# Fitting a minibinder to a helix and a strand edge

The surface this minibinder covers is a patch where helical segments lie beside the edge of a beta strand, offering a tryptophan, several charged side chains and backbone groups open to hydrogen bonding. It belongs to a DUF4417 domain-containing protein from Bifidobacterium.

Target sequence: MPNRSNIADDGFAPWLLEGATLDHGYPCIDPLPSTVPMPHNLVPFSKRNTVTNRRAFIHFYEDDTRFRALAANPDRYLPKLQEFEGVIAPDFSLYWGAPEPVLQGNVYRSRVIGHYLQRSGLPVVPNIRWGDERTFDFCFRGVAQHCMVAVSTIGCIASRKEKQLFARGLEAMMSTLEPSRVIVNGPMPAEVFGRYWDDAEFRTYPAWTRRMKECSYGHR

Starting binder, 65 residues long: MKEYIVKVKNEDLTPEEINRLMDGYKPYQYRKEDGLYYFYVTEEFLEAFVRRLRELGAEPEVRRA

The predicted pose of the binder on its target:
């Protein structure tokens, strides 16, 4: 077995790339067949060991530090991830104003890890993340048109400025990928999504904190 | 919690009405297929949602999800 821990920690691991088709240098994640249903629930990666209902996809819409270990050694987590319905590819942050090569690298990391997990037998939904408008040139690479994709509105639509930025990226995604089904982690207000209701099937999933609070209060 | 699918003909609702329904009653899933709108709602919102659709002049059909 090759010693994967000896590869330089610069974000490149050639074994992750094995078997990938490249889209302008970005590894491709193959679309899930239309026969695969939208997730029953979503569970953050950080809660993979404590959740009781594993009829869910694992997601990575949380602080990057909470899944850093997976990003470094994804093969270590395969047995745990296989207990779930599938995964949404990792969501590496695309910080406003960061240098473009860093942003490109974080999109690449989401695609290469997603590809690896898919090649390892997991159902994988591509995560679509954008930063500022510079990212629209590359943040859709490696993703097929007319398929199921995932986005998160958590932390991205609280202010008017955030809604405007999110809306511009959503427009770019809908026009570029024309997805058939869209997983939305968090709220999907009509101000942002209303132009697209007829263009795809949408499903919103509540944030994990809200879901846990409901369960606790519901048992009073 | 019980979940329901509410089906409505396309001609019964305007885009603006759909937006208000989505914001006001929080269907968790939505699709359009073959001239029909499908709204997925929880039991908590079902009665109010159906009542609102009827006030808008629609004829909703309801089934368990």
């Amino acid at each position: 077995m090759p010693n994967r821990s000896n590869i330089a920690d610069d974000g490149f691991a050639p074994w992750l790339l094995e078997g990938a088709t490249l889209d302008h240098g970005y590894p491709c994640i193959d679309p899930l067949p239309s026969t695969v249903p939208m997730p029953h629930n979503l569970v953050p990666f950080s809660k993979r060991n404590t959740v009781t209902n594993r009829r869910a996809f694992i997601h990575f819409y949380e602080d990057d530090t909470r899944f850093r270990a997976l990003a470094a050694n994804p093969d270590r987590y395969l047995p745990k991830l296989q207990e779930f319905e599938g995964v949404i590819a990792p969501d590496f942050s695309l910080y406003w104003g960061a240098p473009e090569p860093v942003l490109q690298g974080n999109v690449y990391r989401s695609r290469v890890i997603g590809h690896y997990l898919q090649r390892s037998g997991l159902p994988v939904v591509p995560n679509i993340r954008w930063g500022d408008e510079r990212t629209f040139d590359f943040c859709f690479r490696g993703v097929a048109q007319h398929c199921m994709v995932a986005v998160s509105t958590i932390g991205c639509i609280a202010s008017r400025k955030e809604k405007q930025l999110f809306a511009r990226g959503l427009e770019a995604m809908m026009s570029t990928l024309e997805p058939s089904r869209v997983i939305v982690n968090g709220p999907m207000p009509a101000e942002v999504f209303g132009r697209y209701w007829d263009d795809a099937e949408f499903r919103t999933y509540p944030a994990w904190t809200r879901r846990m609070k409901e369960c606790s209060y519901g048992h009073r | 919690m019980k979940e329901y699918i509410v089906k409505v003909k396309n001609e019964d609702l305007t885009p603006e009405e759909i937006n208000r329904l989505m914001d006001g009653y929080k269907p968790y899933q939505y699709r359009k297929e073959d001239g029909l709108y499908y709204f997925y709602v929880t039991e908590e919102f079902l009665e109010a949602f159906v009542r609102r659709l009827r006030e808008l002049g629609a004829e909703p059909e309801v089934r368990r999800a």

Nothing here is measured in a lab: the structures and the effect of every mutation all come from a computer model.

The starting binder lays its first helix against the target's Ala190 and Trp197, while its second strand runs alongside the target strand from Glu201 to Thr204 and reaches Asp198. Each design below makes one mutation in the incumbent, the best binder so far, and is compared with it.

## 1. What does changing proline 15 to arginine do?

The binder is predicted to bind far better. Pro15, in its first helix, has no lasting contact with the target, whereas Arg15 forms a salt bridge with the target's Asp198. The new charge pair is a likely source of the gain, and removing proline, which fits poorly at most helical positions, may also help. This design becomes the incumbent.

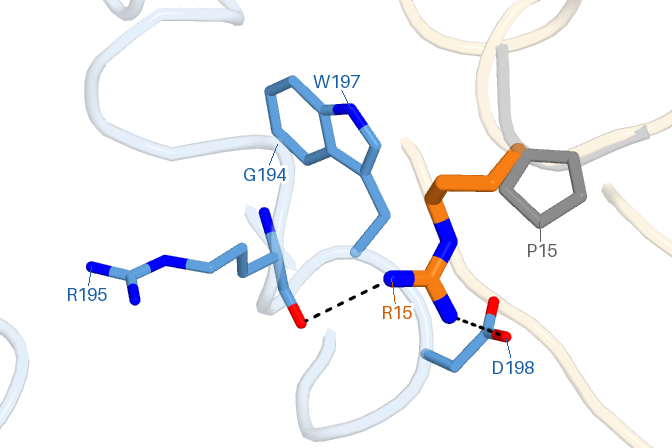
Proline 15 to arginine, with the old side chain in gray, the new one in orange, and the target's Gly194, Arg195, Trp197 and Asp198 in blue. Each close-up shows one of several predicted models, with close polar atoms joined by dashes; a bond that most other predictions lack is treated as absent in the text.

## 2. How does lysine 9 to asparagine fare?

By the model, this design is less likely to bind, so Lys9 stays. Position 9 lies in the binder's first strand, and neither side chain holds a contact with the target, which leaves the decline unexplained.

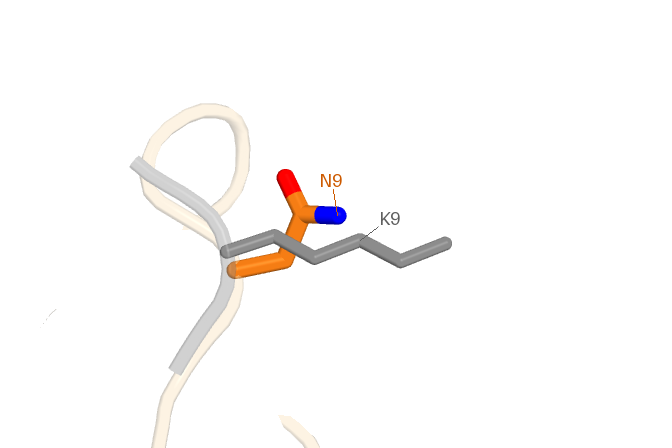
Lysine 9 to asparagine, with no target residue near enough to be drawn.

## 3. What comes of methionine 22 to valine?

The modelled interface deteriorates sharply. Met22, in the binder's first helix, rests against the target's Trp197. Valine still touches that ring, but elsewhere the binder's Tyr30 loses its hydrogen bond to the target's Asp198. A short, branched side chain probably fills the space less well than flexible methionine, and valine is also less comfortable in a helix. The incumbent keeps Met22.

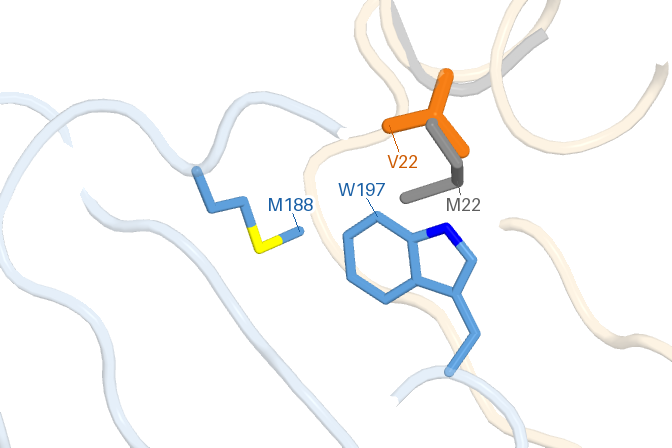
Methionine 22 to valine, beside the target's Met188 and Trp197.

## 4. What happens on mutating aspartate 23 to lysine?

This mutation is expected to reduce affinity greatly, and it is set aside. From the first helix, the binder's Asp23 sits against the target's Ala190 and hydrogen-bonds to its backbone. With lysine, the model cannot place the binder with confidence, so there are no reliable new contacts to read. Aspartate can accept a hydrogen bond from a backbone amide while lysine's charged tip cannot, which may explain the loss.

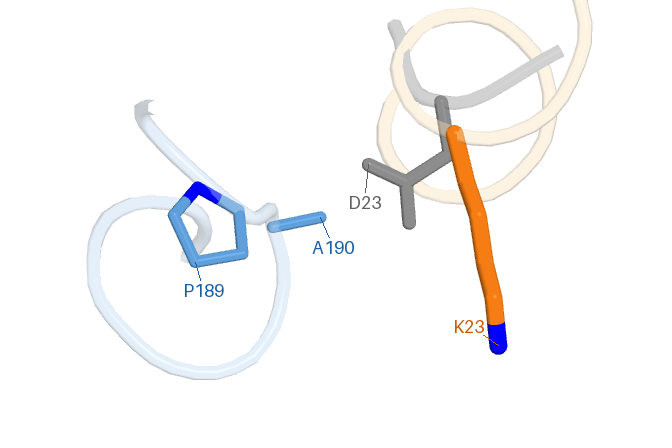
Aspartate 23 to lysine, with the target's Pro189 and Ala190.

## 5. What is the effect of lysine 32 to glutamine?

Predicted binding is much worse. Lys32, on the binder's second strand, lies against the target's Asp198 and forms a salt bridge with it, while glutamine only grazes that residue. The side chain is still polar but is shorter and uncharged, suggesting that polarity alone is not enough here. Lys32 is retained.

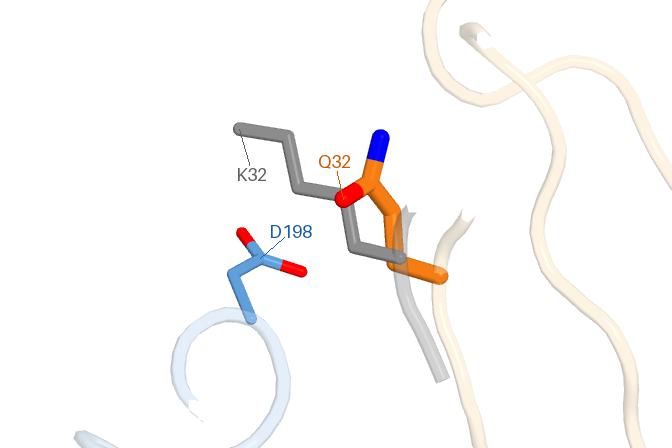
Lysine 32 to glutamine, near the target's Asp198.

## 6. How does the binder respond to asparagine 19 to tyrosine?

It becomes far less likely to bind, by the model. Asn19, in the binder's first helix, nestles against the target's Ala190 and makes a hydrogen bond to Trp197. The tyrosine design has no dependable modelled position on the target. A large ring plausibly cannot fit where the small amide does, and the incumbent stands.

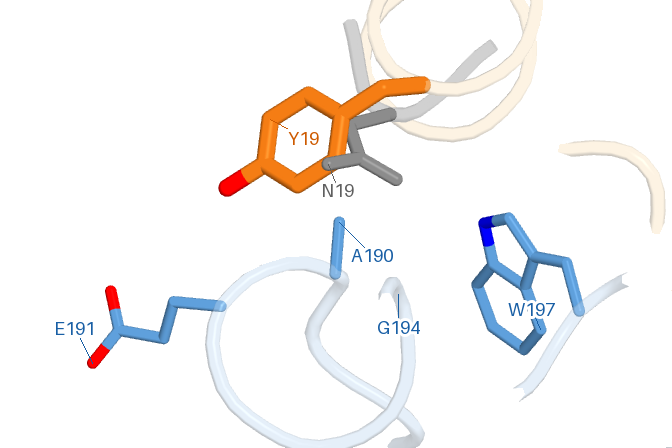
Asparagine 19 to tyrosine, among the target's Ala190, Glu191, Gly194 and Trp197.

## 7. What about lysine 32 to glycine?

This design is predicted to bind worse and is not kept. With no side chain, the binder's Gly32 gives up both the packing and the salt bridge that lysine makes with the target's Asp198, and that is the probable cost. The drop is smaller than with glutamine, a difference the contacts do not account for.

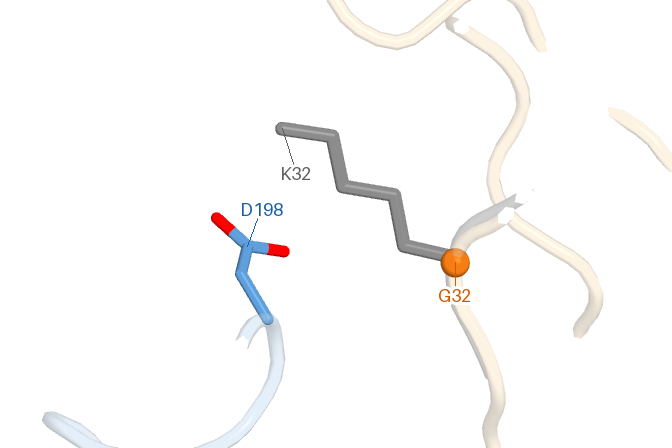
Lysine 32 to glycine, shown with the target's Asp198.

## 8. Where does tyrosine 28 to phenylalanine lead?

The modelled interface improves. On the binder's second strand, either ring leans on the target's Arg203, and either residue makes a main-chain hydrogen bond with the backbone of the target's Thr204. Tyrosine's hydroxyl therefore seems dispensable, though the unchanged contacts do not show why removing it helps. Phe28 joins Arg15 in the incumbent.

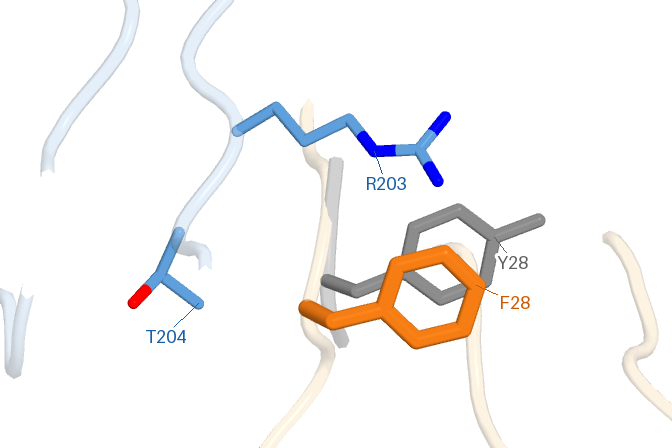
Tyrosine 28 to phenylalanine, alongside the target's Arg203 and Thr204.

## 9. What does asparagine 19 to serine change?

Affinity is expected to fall, so Asn19 remains. Serine preserves the hydrogen bond to the target's Trp197 but lacks asparagine's contact with Ala190. The binder's Arg15, which in the incumbent also lies against Trp197, loses that contact too. Taken with the tyrosine result, this suggests a position that is sensitive to size, with serine too small and tyrosine too large.

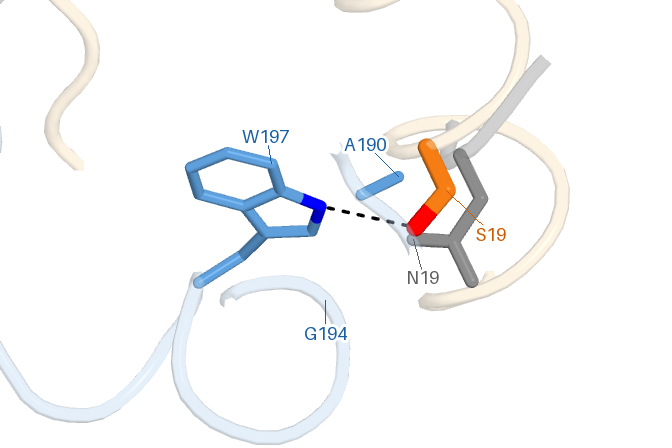
Asparagine 19 to serine, with the target's Ala190, Gly194 and Trp197.

## 10. How does aspartate 23 to tyrosine turn out?

The model makes this design much less likely to bind. As with lysine, the binder's placement becomes uncertain once it lacks the aspartate that grips the backbone of the target's Ala190. Tyrosine is neutral, so an added positive charge cannot be the shared cause. More likely the site needs a compact hydrogen-bond acceptor, and both replacements are too big. Asp23 stays.

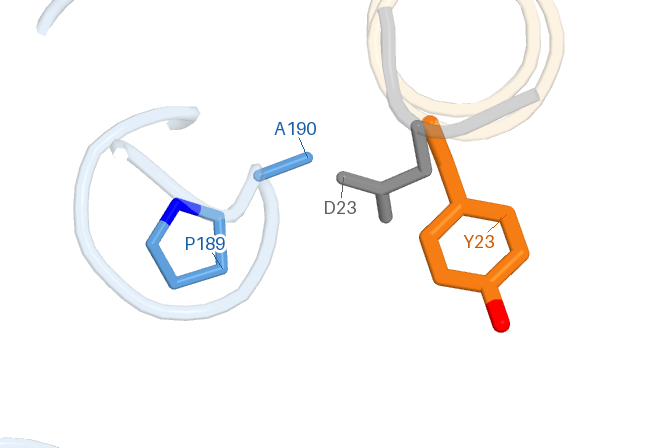
Aspartate 23 to tyrosine, next to the target's Pro189 and Ala190.

## 11. What follows from glutamine 29 to lysine?

The modelled interface deteriorates badly, and the mutation is dropped. Gln29, on the binder's second strand, hydrogen-bonds to both Glu201 and Arg203 of the target and rests on the arginine. Lysine touches both and gains a salt bridge to Glu201, but the paired hydrogen bonds disappear, as does the contact between the binder's Arg15 and the target's Trp197. A positive charge probably suits one of these oppositely charged neighbors at the expense of the other.

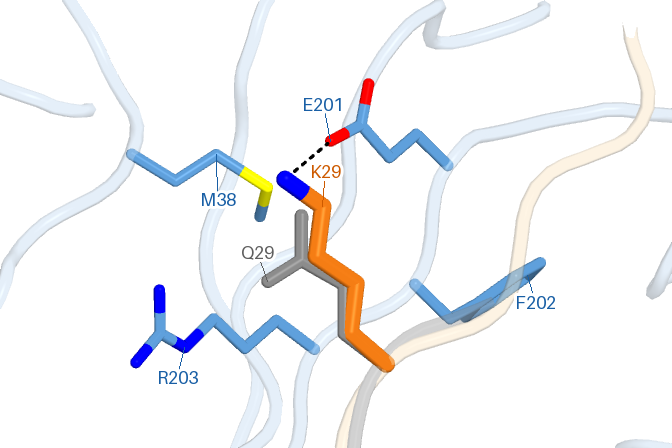
Glutamine 29 to lysine, facing the target's Met38, Glu201, Phe202 and Arg203.

## 12. How does lysine 32 to methionine compare?

It is predicted to bind far worse than the incumbent, which keeps its lysine. Methionine has a similarly long, unbranched side chain and still lies against the target's Asp198, but it cannot form a salt bridge. Because contact survives while the charge is lost, this design points to the charge as the main contribution of the binder's Lys32.

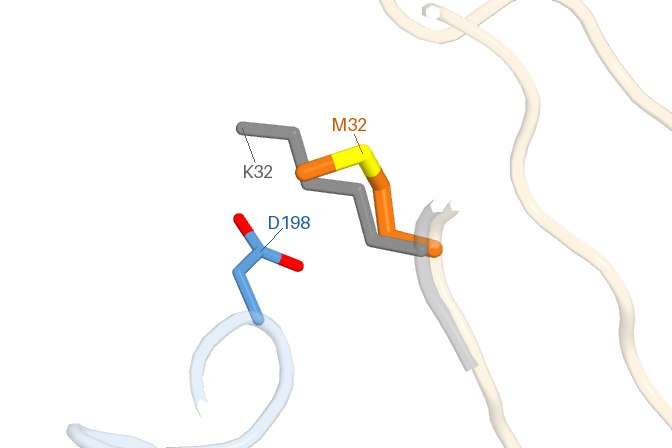
Lysine 32 to methionine, beside the target's Asp198.

## 13. What results from lysine 32 to glutamate?

A large reduction in affinity is expected, and the incumbent is unchanged. The model finds no convincing way to seat this binder on the target. In the earlier arrangement, the binder's Glu32 would bring a negative charge toward the target's Asp198, so lysine's attraction would presumably turn into repulsion.

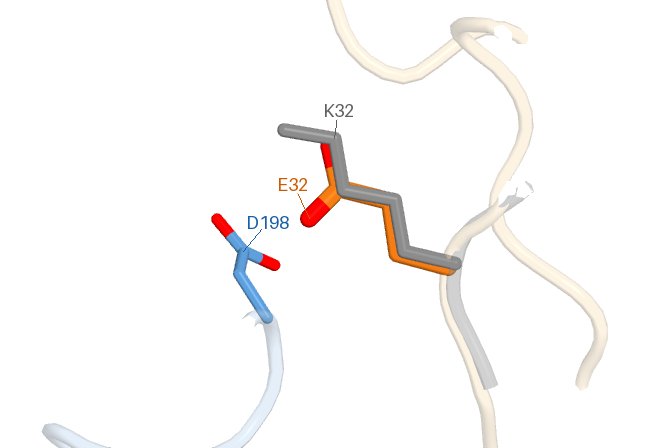
Lysine 32 to glutamate, overlaid on the earlier design's pose, with the target's Asp198.

## 14. What does glutamine 29 to glutamate bring?

Binding becomes far less likely, by the model. The binder's Glu29 touches the same two target residues as glutamine and forms a salt bridge with Arg203, but it also puts its negative charge close to Glu201. Once again, the binder's Arg15 loses contact with the target's Trp197. The result mirrors the lysine design and suggests that a neutral amide, able both to donate and to accept hydrogen bonds, serves this pair better than either charge. Gln29 is kept.

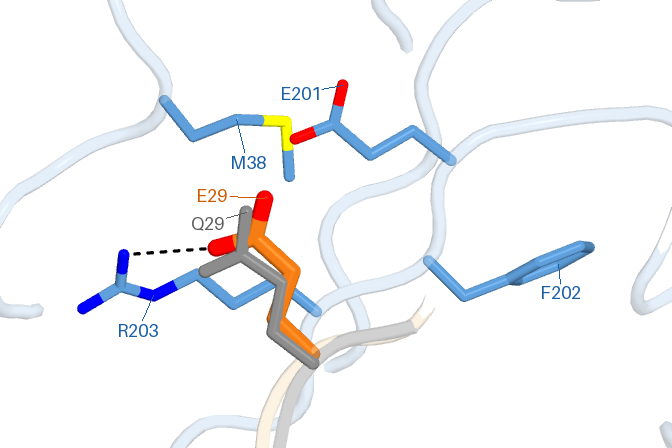
Glutamine 29 to glutamate, opposite the target's Met38, Glu201, Phe202 and Arg203.

## 15. What happens with tyrosine 30 to isoleucine?

The mutation is expected to enhance affinity greatly, and it is carried forward. On the binder's second strand, Tyr30 rests against the target's Trp197, hydrogen-bonds to Asp198 and pairs its backbone with that of Phe202. Isoleucine keeps the tryptophan contact and the backbone pairing. It cannot make the bond to Asp198, but Tyr37, on the binder's third strand, now supplies one. Isoleucine's branched shape favors strands and may fit more neatly against the tryptophan, leaving the polar job to Tyr37.

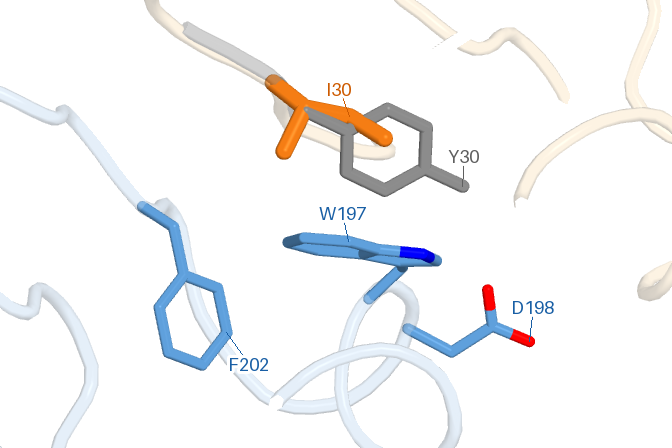
Tyrosine 30 to isoleucine, with the target's Trp197, Asp198 and Phe202.

## What does this target want from a binder?

The best design of the series combines proline 15 to arginine, tyrosine 28 to phenylalanine and tyrosine 30 to isoleucine. It is predicted to bind far better than the starting binder, and the model is confident about its interface.

Its sequence: MKEYIVKVKNEDLTREEINRLMDGYKPFQIRKEDGLYYFYVTEEFLEAFVRRLRELGAEPEVRRA

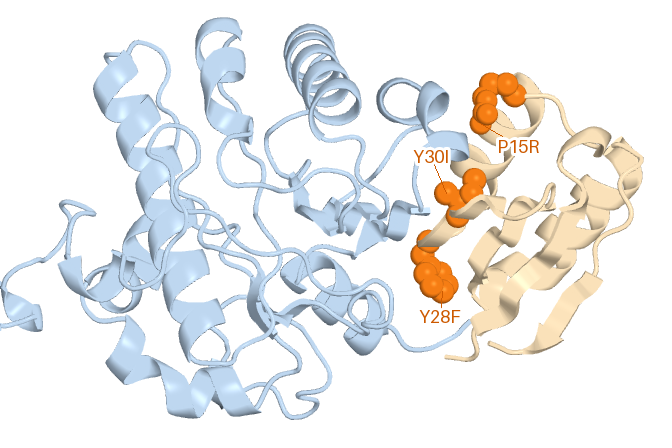
The whole final complex, with the target in pale blue, the binder in pale orange and the side chains that differ from the start as orange spheres.

The predictions favor close packing around the target's Trp197, provided by the binder's Ile18, Met22 and Ile30 together with Arg15. Shape appears to matter as well as hydrophobicity: methionine is preferred to valine in the helix at position 22, and isoleucine to tyrosine in the strand at position 30. Near the target's Ala190, the model prefers compact polar side chains, with the binder's Asn19 bonding to the tryptophan and Asp23 to the alanine's backbone.

The target's Asp198 is best served, in these predictions, by positive charges at binder positions 15 and 32, accompanied by a hydrogen bond from Tyr37. Along the strand edge, the binder's Phe28 and Ile30 pair their backbones with the target's Thr204 and Phe202, and the phenylalanine ring lies on Arg203. The binder's neutral Gln29 spans the target's Glu201 and Arg203, while its Arg31, not varied here, adds a salt bridge to Glu201.

The predictions argue against bulky side chains at binder positions 19 and 23, shorter ones at 19 and 22, either charge at 29, and a neutral or acidic residue at 32. They favor a charge where it faces a clear opposite partner, and a neutral amide where the target presents both signs side by side.